# Designing a minibinder against arsenate reductase

The binder covers a patch of loops and neighbouring helical turns on arsenate reductase from the Terrabacteria group. This surface combines hydrophobic side chains with a serine-rich stretch and several positive charges.

Target sequence: MITIYTTPSCSSCRKAKKWLDEHKVAYEEKNLFNHRIDDTDIEMMLHHAENGFDDIISTRSKVFKEQELEVEDMSVSELKNFIINHPSVLKRPIIVDAKRMQVGYNDEEIRVFIPKKLREMIMRENSEEDFTHYEDTLSRYFATIDTNETDKE

Starting binder, 69 residues: NNPYADLSKSEKERRARAARKEFDYYQKKAKKVDKRFQRGESGKELKDLEDYYQDEMFYYSTIIYLLRQ

Structure prediction before any mutation:
């Protein structure tokens, strides 16, 4: 399951959701004003972060200056608690599933959230200029998932 | 620390209403900025304006949260 962390009226968040909707990629949206992020949310992000907290927070956020805090002086536990209490430091959107994470919106990088088998079917059955077969490709892909439930010896 | 912890219930409610009004004001502003992006506008100044309104919404959202503790 793909999770996207957003705020309302965020242009990059809107672009990411639009792309996912247009490509029929299922996701759960967590609006940072309504969803109080917790330790589980942050650990999932950090699991995929190659550069640790630098991948998911803006250290130039005014909240750090207002609190007179230096990120370098904070323990991992302290910084996680700080993010939970000040989600404004999180970069947006953050798009994450069990295997990968993307921070921000990029129309080439977001394609990794389409399963590899489906991406291969799209490329075989469609072209860059002609996506008229995309809905048919999706239908065949999901049919292959359902046939795995059929006993065929 | 919660700087609002010692306020009376009525004062907490009054401040929460005021903060909600401010949040709503900046949310309306952020929606207008996003519509400019949707029309094809771009650039650092527009992005900075979006970031400013997002920060204001978070500021008042945090106040509302703390007042509920």
């Amino acid at each position: 399951m793909i999770t996207i962390y957003t705020t309302p009226s965020c242009s990059s968040c809107r672009k990411a959701k639009k792309w996912l909707d247009e490509h029929k990629v299922a996701y759960e949206e967590k609006n940072l004003f309504n969803h109080r992020i917790d330790d589980t949310d942050i650990e999932m992000m950090l699991h995929h972060a190659e550069n640790g907290f630098d991948d998911i927070i803006s250290t130039r956020s005014k909240v750090f200056k207002e609190q007179e805090l230096e990120v370098e002086d904070m323990s991992v536990s302290e910084l996680k608690n700080f993010i939970i209490n000040h989600p404004s430091v999180l970069k947006r959107p953050i798009i994450v599933d069990a295997k990968r994470m993307q921070v921000g919106y990029n129309d080439e990088e977001i394609r990794v959230f389409i399963p590899k088998k489906l991406r291969e079917m799209i490329m075989r059955e469609n072209s860059e200029e002609d996506f008229t077969h995309y809905e048919d490709t999706l239908s065949r892909y999901f049919a292959t998932i359902d046939t795995n439930e059929t006993d065929k010896e | 620390n919660n700087p609002y912890a010692d306020l009376s219930k009525s004062e907490k409610e009054r401040r929460a209403r005021a903060a909600r009004k401010e949040f709503d004001y900046y949310q309306k502003k952020a929606k207008k900025v996003d519509k400019r992006f949707q029309r094809g506008e771009s650039g650092k100044e527009l992005k900075d304006l979006e970031d400013y309104y997002q920060d204001e919404m978070f500021y008042y959202s945090t106040i509302i949260y703390l007042l509920r503790q």

The target's L32, F33 and P87 offer nonpolar surface, its T7 to S11 stretch offers hydrogen bonds, and its R14, R36, K62 and R92 supply positive charge. The binder meets them with two helices. Every structure and outcome here comes from computation, and nothing has been measured.

All changes are in the binder. Each mutant is made from the best design so far and compared with it.

## Mutant 1

Problem: What does K31->N + E50->H, one change in each helix, do?

Solution: Computed binding goes down sharply, and no reliable pose emerges. Binder E50 originally hydrogen-bonds to the side chain and backbone of target S11, whereas K31 only grazes target S9. Histidine probably cannot reproduce the carboxylate's bonds, though the changes are not separated.

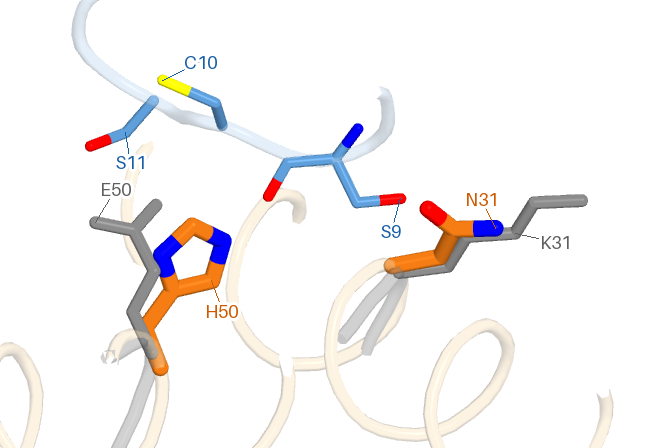
K31->N + E50->H is laid onto the earlier pose near target S9, C10 and S11, with old side chains gray, new ones orange and target residues blue. These views use one predicted model apiece and draw its polar contacts as dashes; the description keeps to bonds found in a majority of the models.

## Mutant 2

Problem: How does E56->N + F58->L in helix 2 fare?

Solution: Predicted affinity is far lower, with the binder's placement uncertain. Neutral asparagine cannot keep E56's salt bridge to target K62. Leucine is smaller than F58, which rests against target T7, L32, F33, P87 and S88. Either loss could matter.

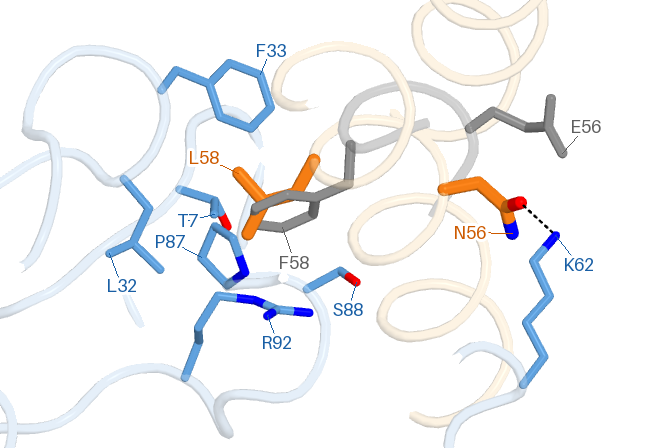
E56->N + F58->L is shown with target residues including F33, K62 and P87.

## Mutant 3

Problem: What follows from D55->E + F58->I in helix 2?

Solution: Computed binding is about the same, so the starting design stays. Binder D55 lies against target K62, while the longer E55 hydrogen-bonds to that residue's backbone and to target S61. I58 keeps most of phenylalanine's partners, losing target L32 and gaining R92. Gains and losses may cancel.

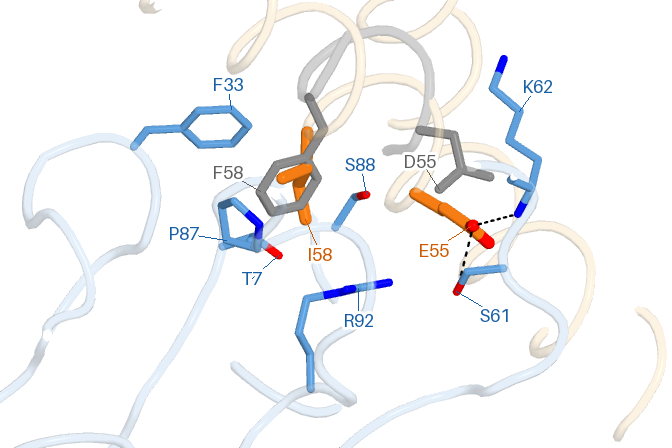
D55->E + F58->I is shown with target residues including F33, S61, K62 and R92.

## Mutant 4

Problem: What is the effect of E50->Y + M57->R in helix 2?

Solution: The predicted effect is strongly negative, with no dependable pose. Tyrosine removes the carboxylate that holds target S11, and arginine puts a charge where methionine touches target F33. Both seem poor chemical matches.

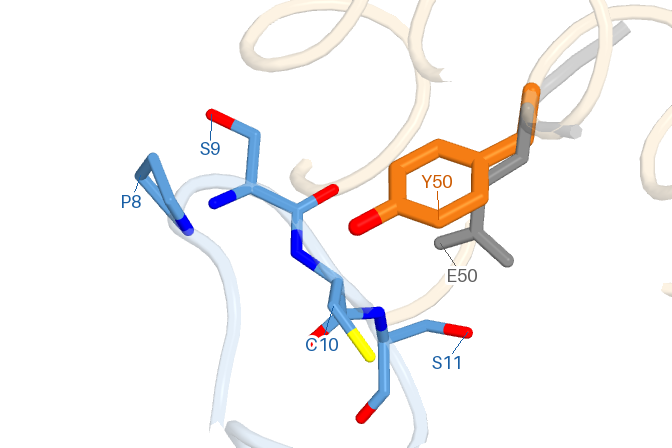
E50->Y is laid onto the earlier pose beside target P8, S9, C10 and S11.

## Mutant 5

Problem: How does D34->Y + M57->V, spanning both helices, compare?

Solution: It is far inferior by the score, and the complex is not reliably modelled. Tyrosine cannot replace the salt bridge from binder D34 to target R14. Valine, shorter than methionine and less suited to helices, may also fall short of target F33.

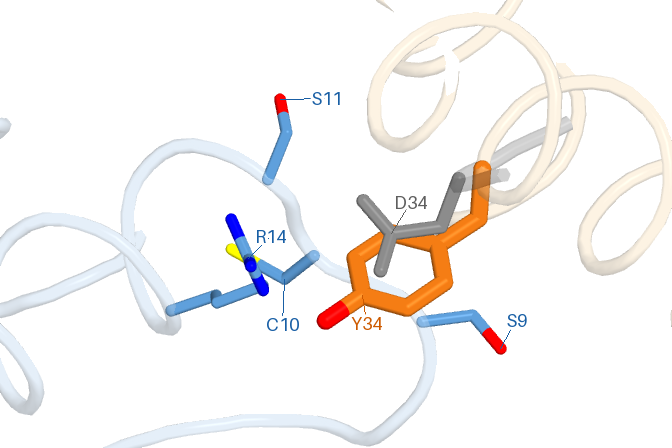
D34->Y is shown with target S9, C10, S11 and R14.

## Mutant 6

Problem: What does D34->N in helix 1 do alone?

Solution: It is expected to reduce affinity, and the pose becomes uncertain. Asparagine is about the size of aspartate but neutral, which suggests that the charge pairing with target R14 is what matters here.

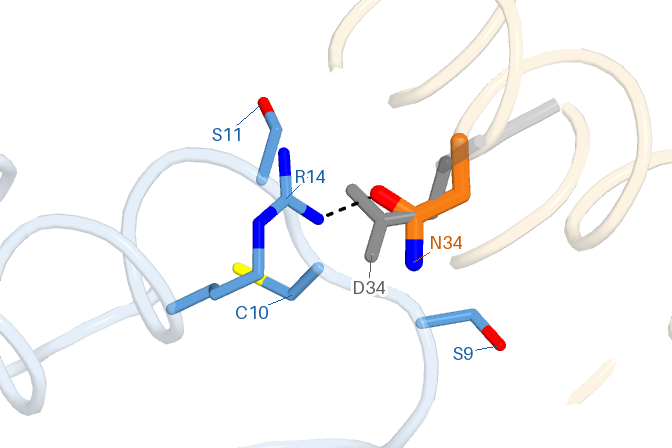
D34->N is shown with target S9, C10, S11 and R14.

## Mutant 7

Problem: What happens with D55->E + Y59->E in helix 2?

Solution: Computed binding goes up, and both changes are kept. Binder E55 retains the contact with target K62 and adds a hydrogen bond to target S88, while F58 now reaches target R92. Neither residue at position 59 makes a stable contact in this comparison, although extra negative charge may suit the nearby lysine. Each change's share is unknown.

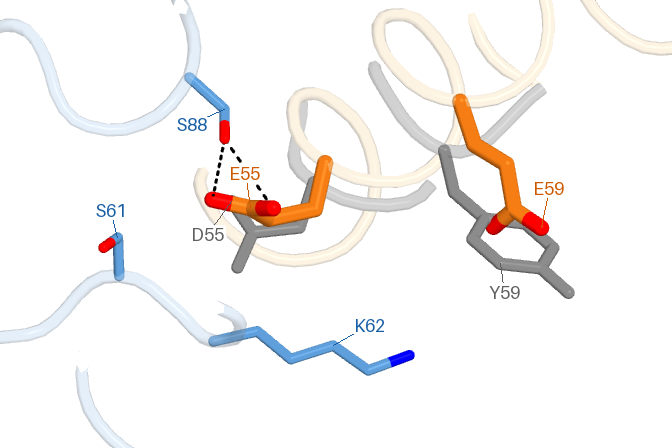
D55->E + Y59->E is shown with target S61, K62 and S88.

## Mutant 8

Problem: How does T62->N + R68->E, late in helix 2, fare?

Solution: Predicted affinity is higher, making this the best design so far. Binder T62 has no lasting contact, N62 only brushes target R36 and N85, and position 68 has no regular partner before or after. The contacts do not explain the gain.

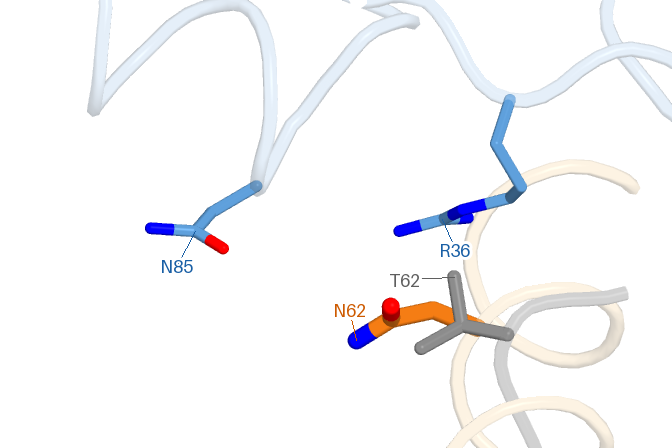
T62->N is shown with target R36 and N85.

## Mutant 9

Problem: What is the effect of Q27->W in helix 1?

Solution: The change is expected to enhance affinity and is carried forward. Glutamine scarcely reaches target P8 and S9, whereas tryptophan lies against P8 and hydrogen-bonds to S9. Its broad ring and NH donor plausibly suit a proline next to a serine.

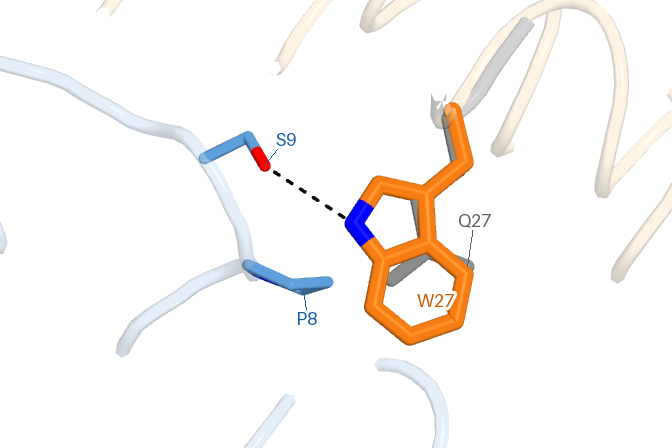
Q27->W is shown with target P8 and S9.

## Mutant 10

Problem: What follows from I63->K in helix 2?

Solution: Predicted affinity is essentially unchanged, and the change is not kept. Neither side chain makes a stable target contact, which probably explains why a charge can replace a hydrophobic group.

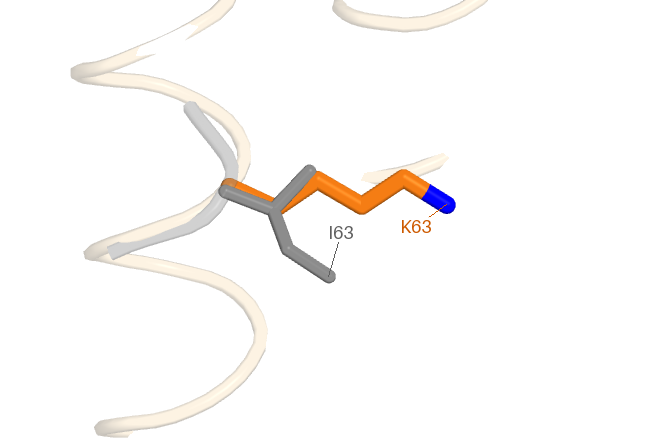
I63->K is shown with no target residue close enough to draw.

## Mutant 11

Problem: How does D6->G + I63->K, in a loop and helix 2, compare?

Solution: It is about level by the score and is not adopted. Neither position engages the target before or after, so the loop's lost charge and added flexibility appear to matter little.

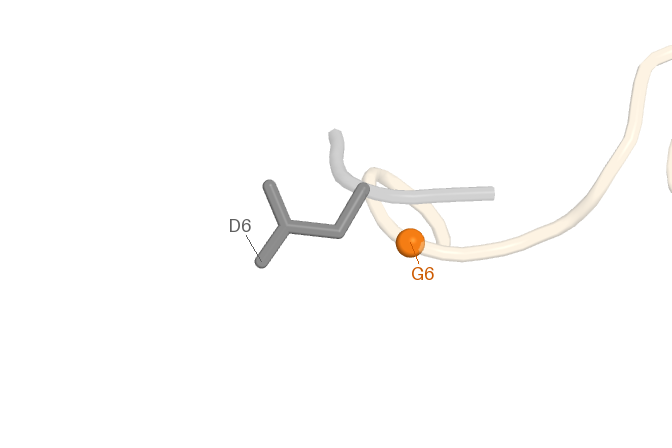
D6->G is shown without any target residue in drawing range.

## Mutant 12

Problem: What does D6->G + E22->Q, in a loop and helix 1, do?

Solution: The predicted effect is roughly neutral, and the best design so far stays. Two acidic groups disappear, but neither they nor their replacements have a consistent partner on the target.

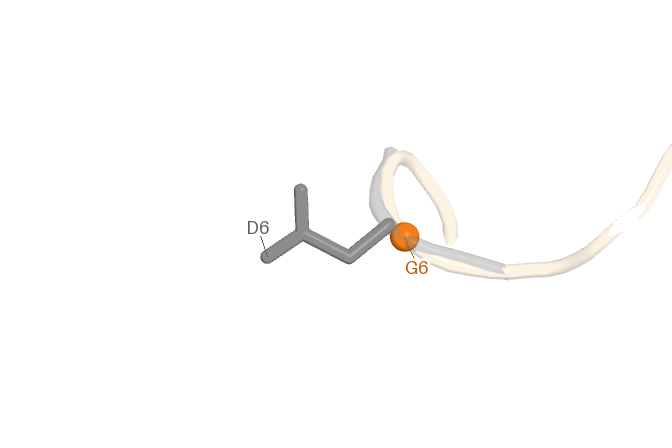
D6->G is shown, with the target too distant to draw.

## Mutant 13

Problem: What happens with Q54->S + F58->M in helix 2?

Solution: Computed binding goes down steeply. Binder Q54 hydrogen-bonds to target T7 and the backbone of P8, while the shorter serine bonds to target R92 instead. M58 keeps phenylalanine's partners. Some contacts appear elsewhere, but binder W27 loses its bond to target S9, and D34 loses packing against target S11 and R14. The pair seems to disturb how helix 1 sits.

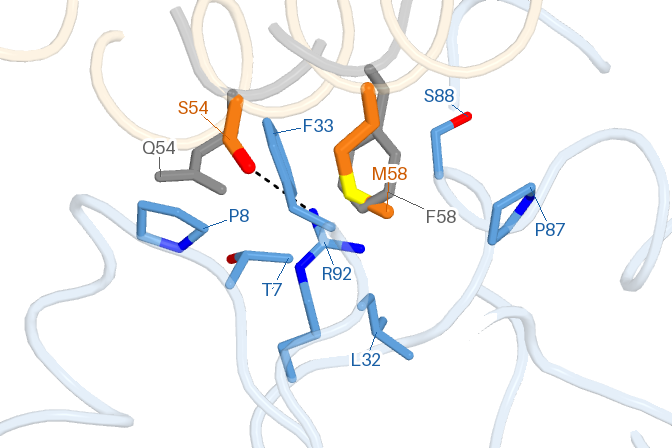
Q54->S + F58->M is shown with target residues including T7, P8, F33 and R92.

## Mutant 14

Problem: How does D48->Q + E50->R in helix 2 fare?

Solution: Predicted affinity is much lower, and no trustworthy pose is found. Binder D48 only skims target R60, so the likelier cause is at position 50, where a bulky positive donor replaces the hydrogen-bond acceptor facing target S11.

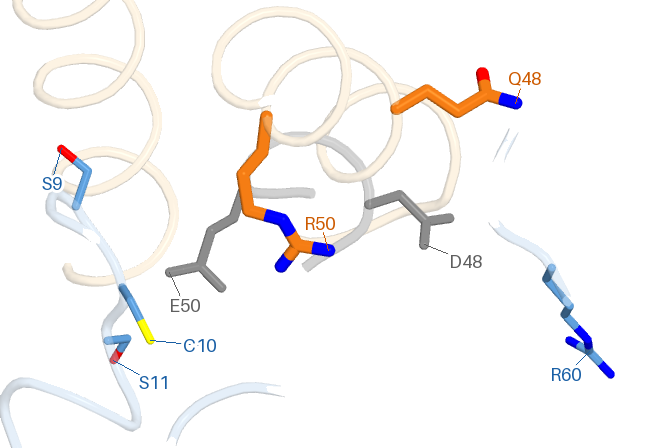
D48->Q + E50->R is shown with target S9, C10, S11 and R60.

## Mutant 15

Problem: What is the effect of F37->L + F58->M, one change in each helix?

Solution: The predicted effect is negative. Binder L37 still touches target S11, and M58 keeps the same neighbours as F58. Despite new contacts elsewhere, binder W27 again loses its bond to target S9, and D34 its packing against target S11 and R14. Mutant 13 shares these losses and F58->M, hinting that the ring helps seat the binder, but neither mutant isolates it.

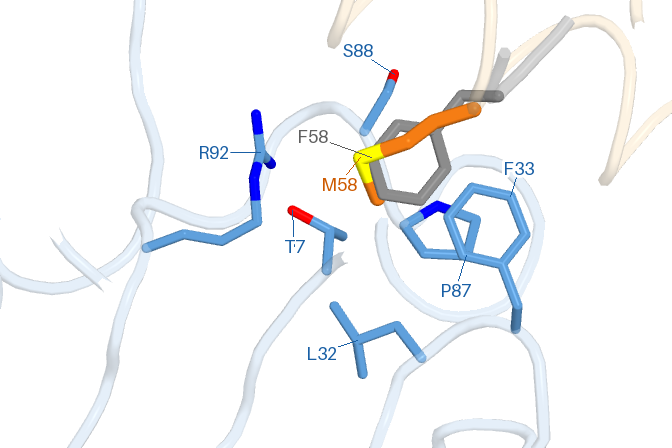
F58->M is shown with target T7, L32, F33, P87, S88 and R92.

## Mutant 16

Problem: How does F23->E + E50->Q, spanning both helices, compare?

Solution: This mutant is far inferior by the score and adopts a different pose. Binder F23 lies against target F33, but E23 hydrogen-bonds to target S11, the former partner of E50. Q50 has no stable contact. The S11 site may be drawing in whichever carboxylate is available, at the expense of the original fit.

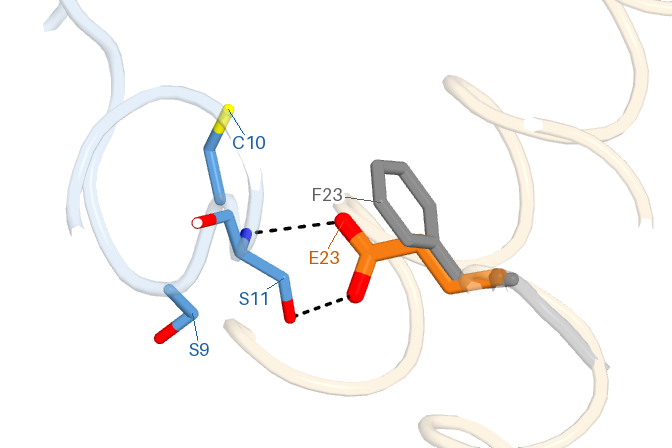
F23->E is shown near target S9, C10 and S11, with the old binder laid onto the new pose.

## Mutant 17

Problem: What does E22->Q in helix 1 do alone?

Solution: Computed binding hardly moves, and the change is not kept. Neither glutamate nor glutamine holds onto the target here, so this charge looks dispensable, in agreement with mutant 12.

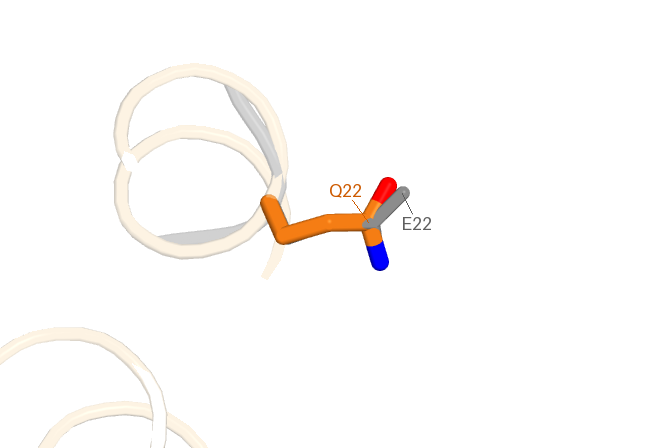
E22->Q is shown with no target residue near enough to draw.

## Mutant 18

Problem: What follows from F23->I + E59->R, one change in each helix?

Solution: The pair is expected to reduce affinity greatly. Isoleucine loses phenylalanine's contact with target F33. In the best design so far, binder E59 has come to form a salt bridge with target K62, which arginine cannot make and may replace with repulsion. Binder F58 also loses touch with target R92. Either change could be responsible.

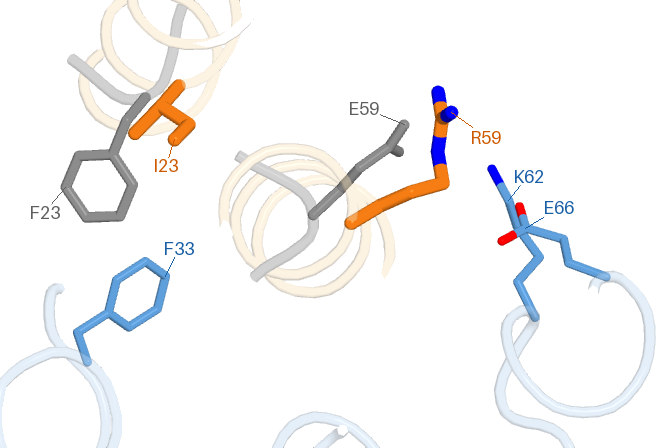
F23->I + E59->R is shown with target F33, K62 and E66.

## What this target wants from a binder

The best design overall is mutant 9, carrying Q27->W + D55->E + Y59->E + T62->N + R68->E. Its predicted affinity is far higher than the starting design's, and its interface is modelled with confidence.

Final sequence: NNPYADLSKSEKERRARAARKEFDYYWKKAKKVDKRFQRGESGKELKDLEDYYQEEMFEYSNIIYLLEQ

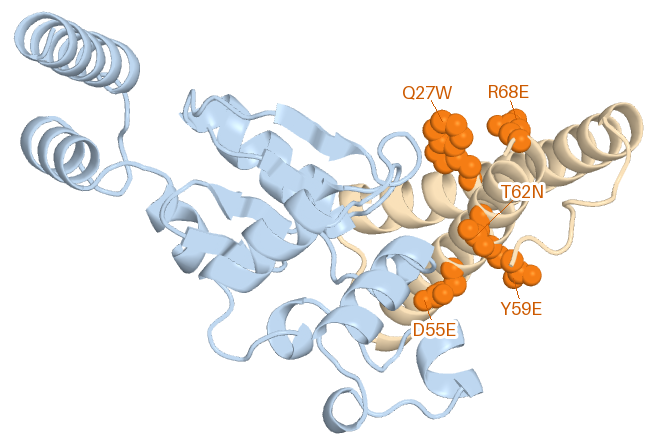
The whole final complex shows the target in pale blue and the binder in pale orange, with side chains that differ from the start as orange spheres.

Along the target's T7 to R14 stretch, the predictions favor well-placed polar groups: binder E50 accepting hydrogen bonds from target S11, D34 pairing with target R14, and Q54 reaching target T7 and P8. They also favor tryptophan at binder position 27, against target P8 and S9. The evidence is cleanest for D34 and W27, where single changes isolate the effect.

Around target F33, the predictions favor large hydrophobic side chains at binder F23, M57 and F58, with binder S61 alongside and Y65 against target R36. Near target K62, they favor the glutamates at binder positions 55, 56 and 59. Binder positions 6, 22 and 63 tolerate the changes tried, while the benefit of N62 with E68 remains unexplained.

The predictions argue against neutralizing binder D34 and, from paired changes only, against replacing E50, shortening Q54, making position 59 positive, or shrinking or charging the residues around target F33. Isoleucine at binder position 58 is a tolerated exception when it accompanies E55.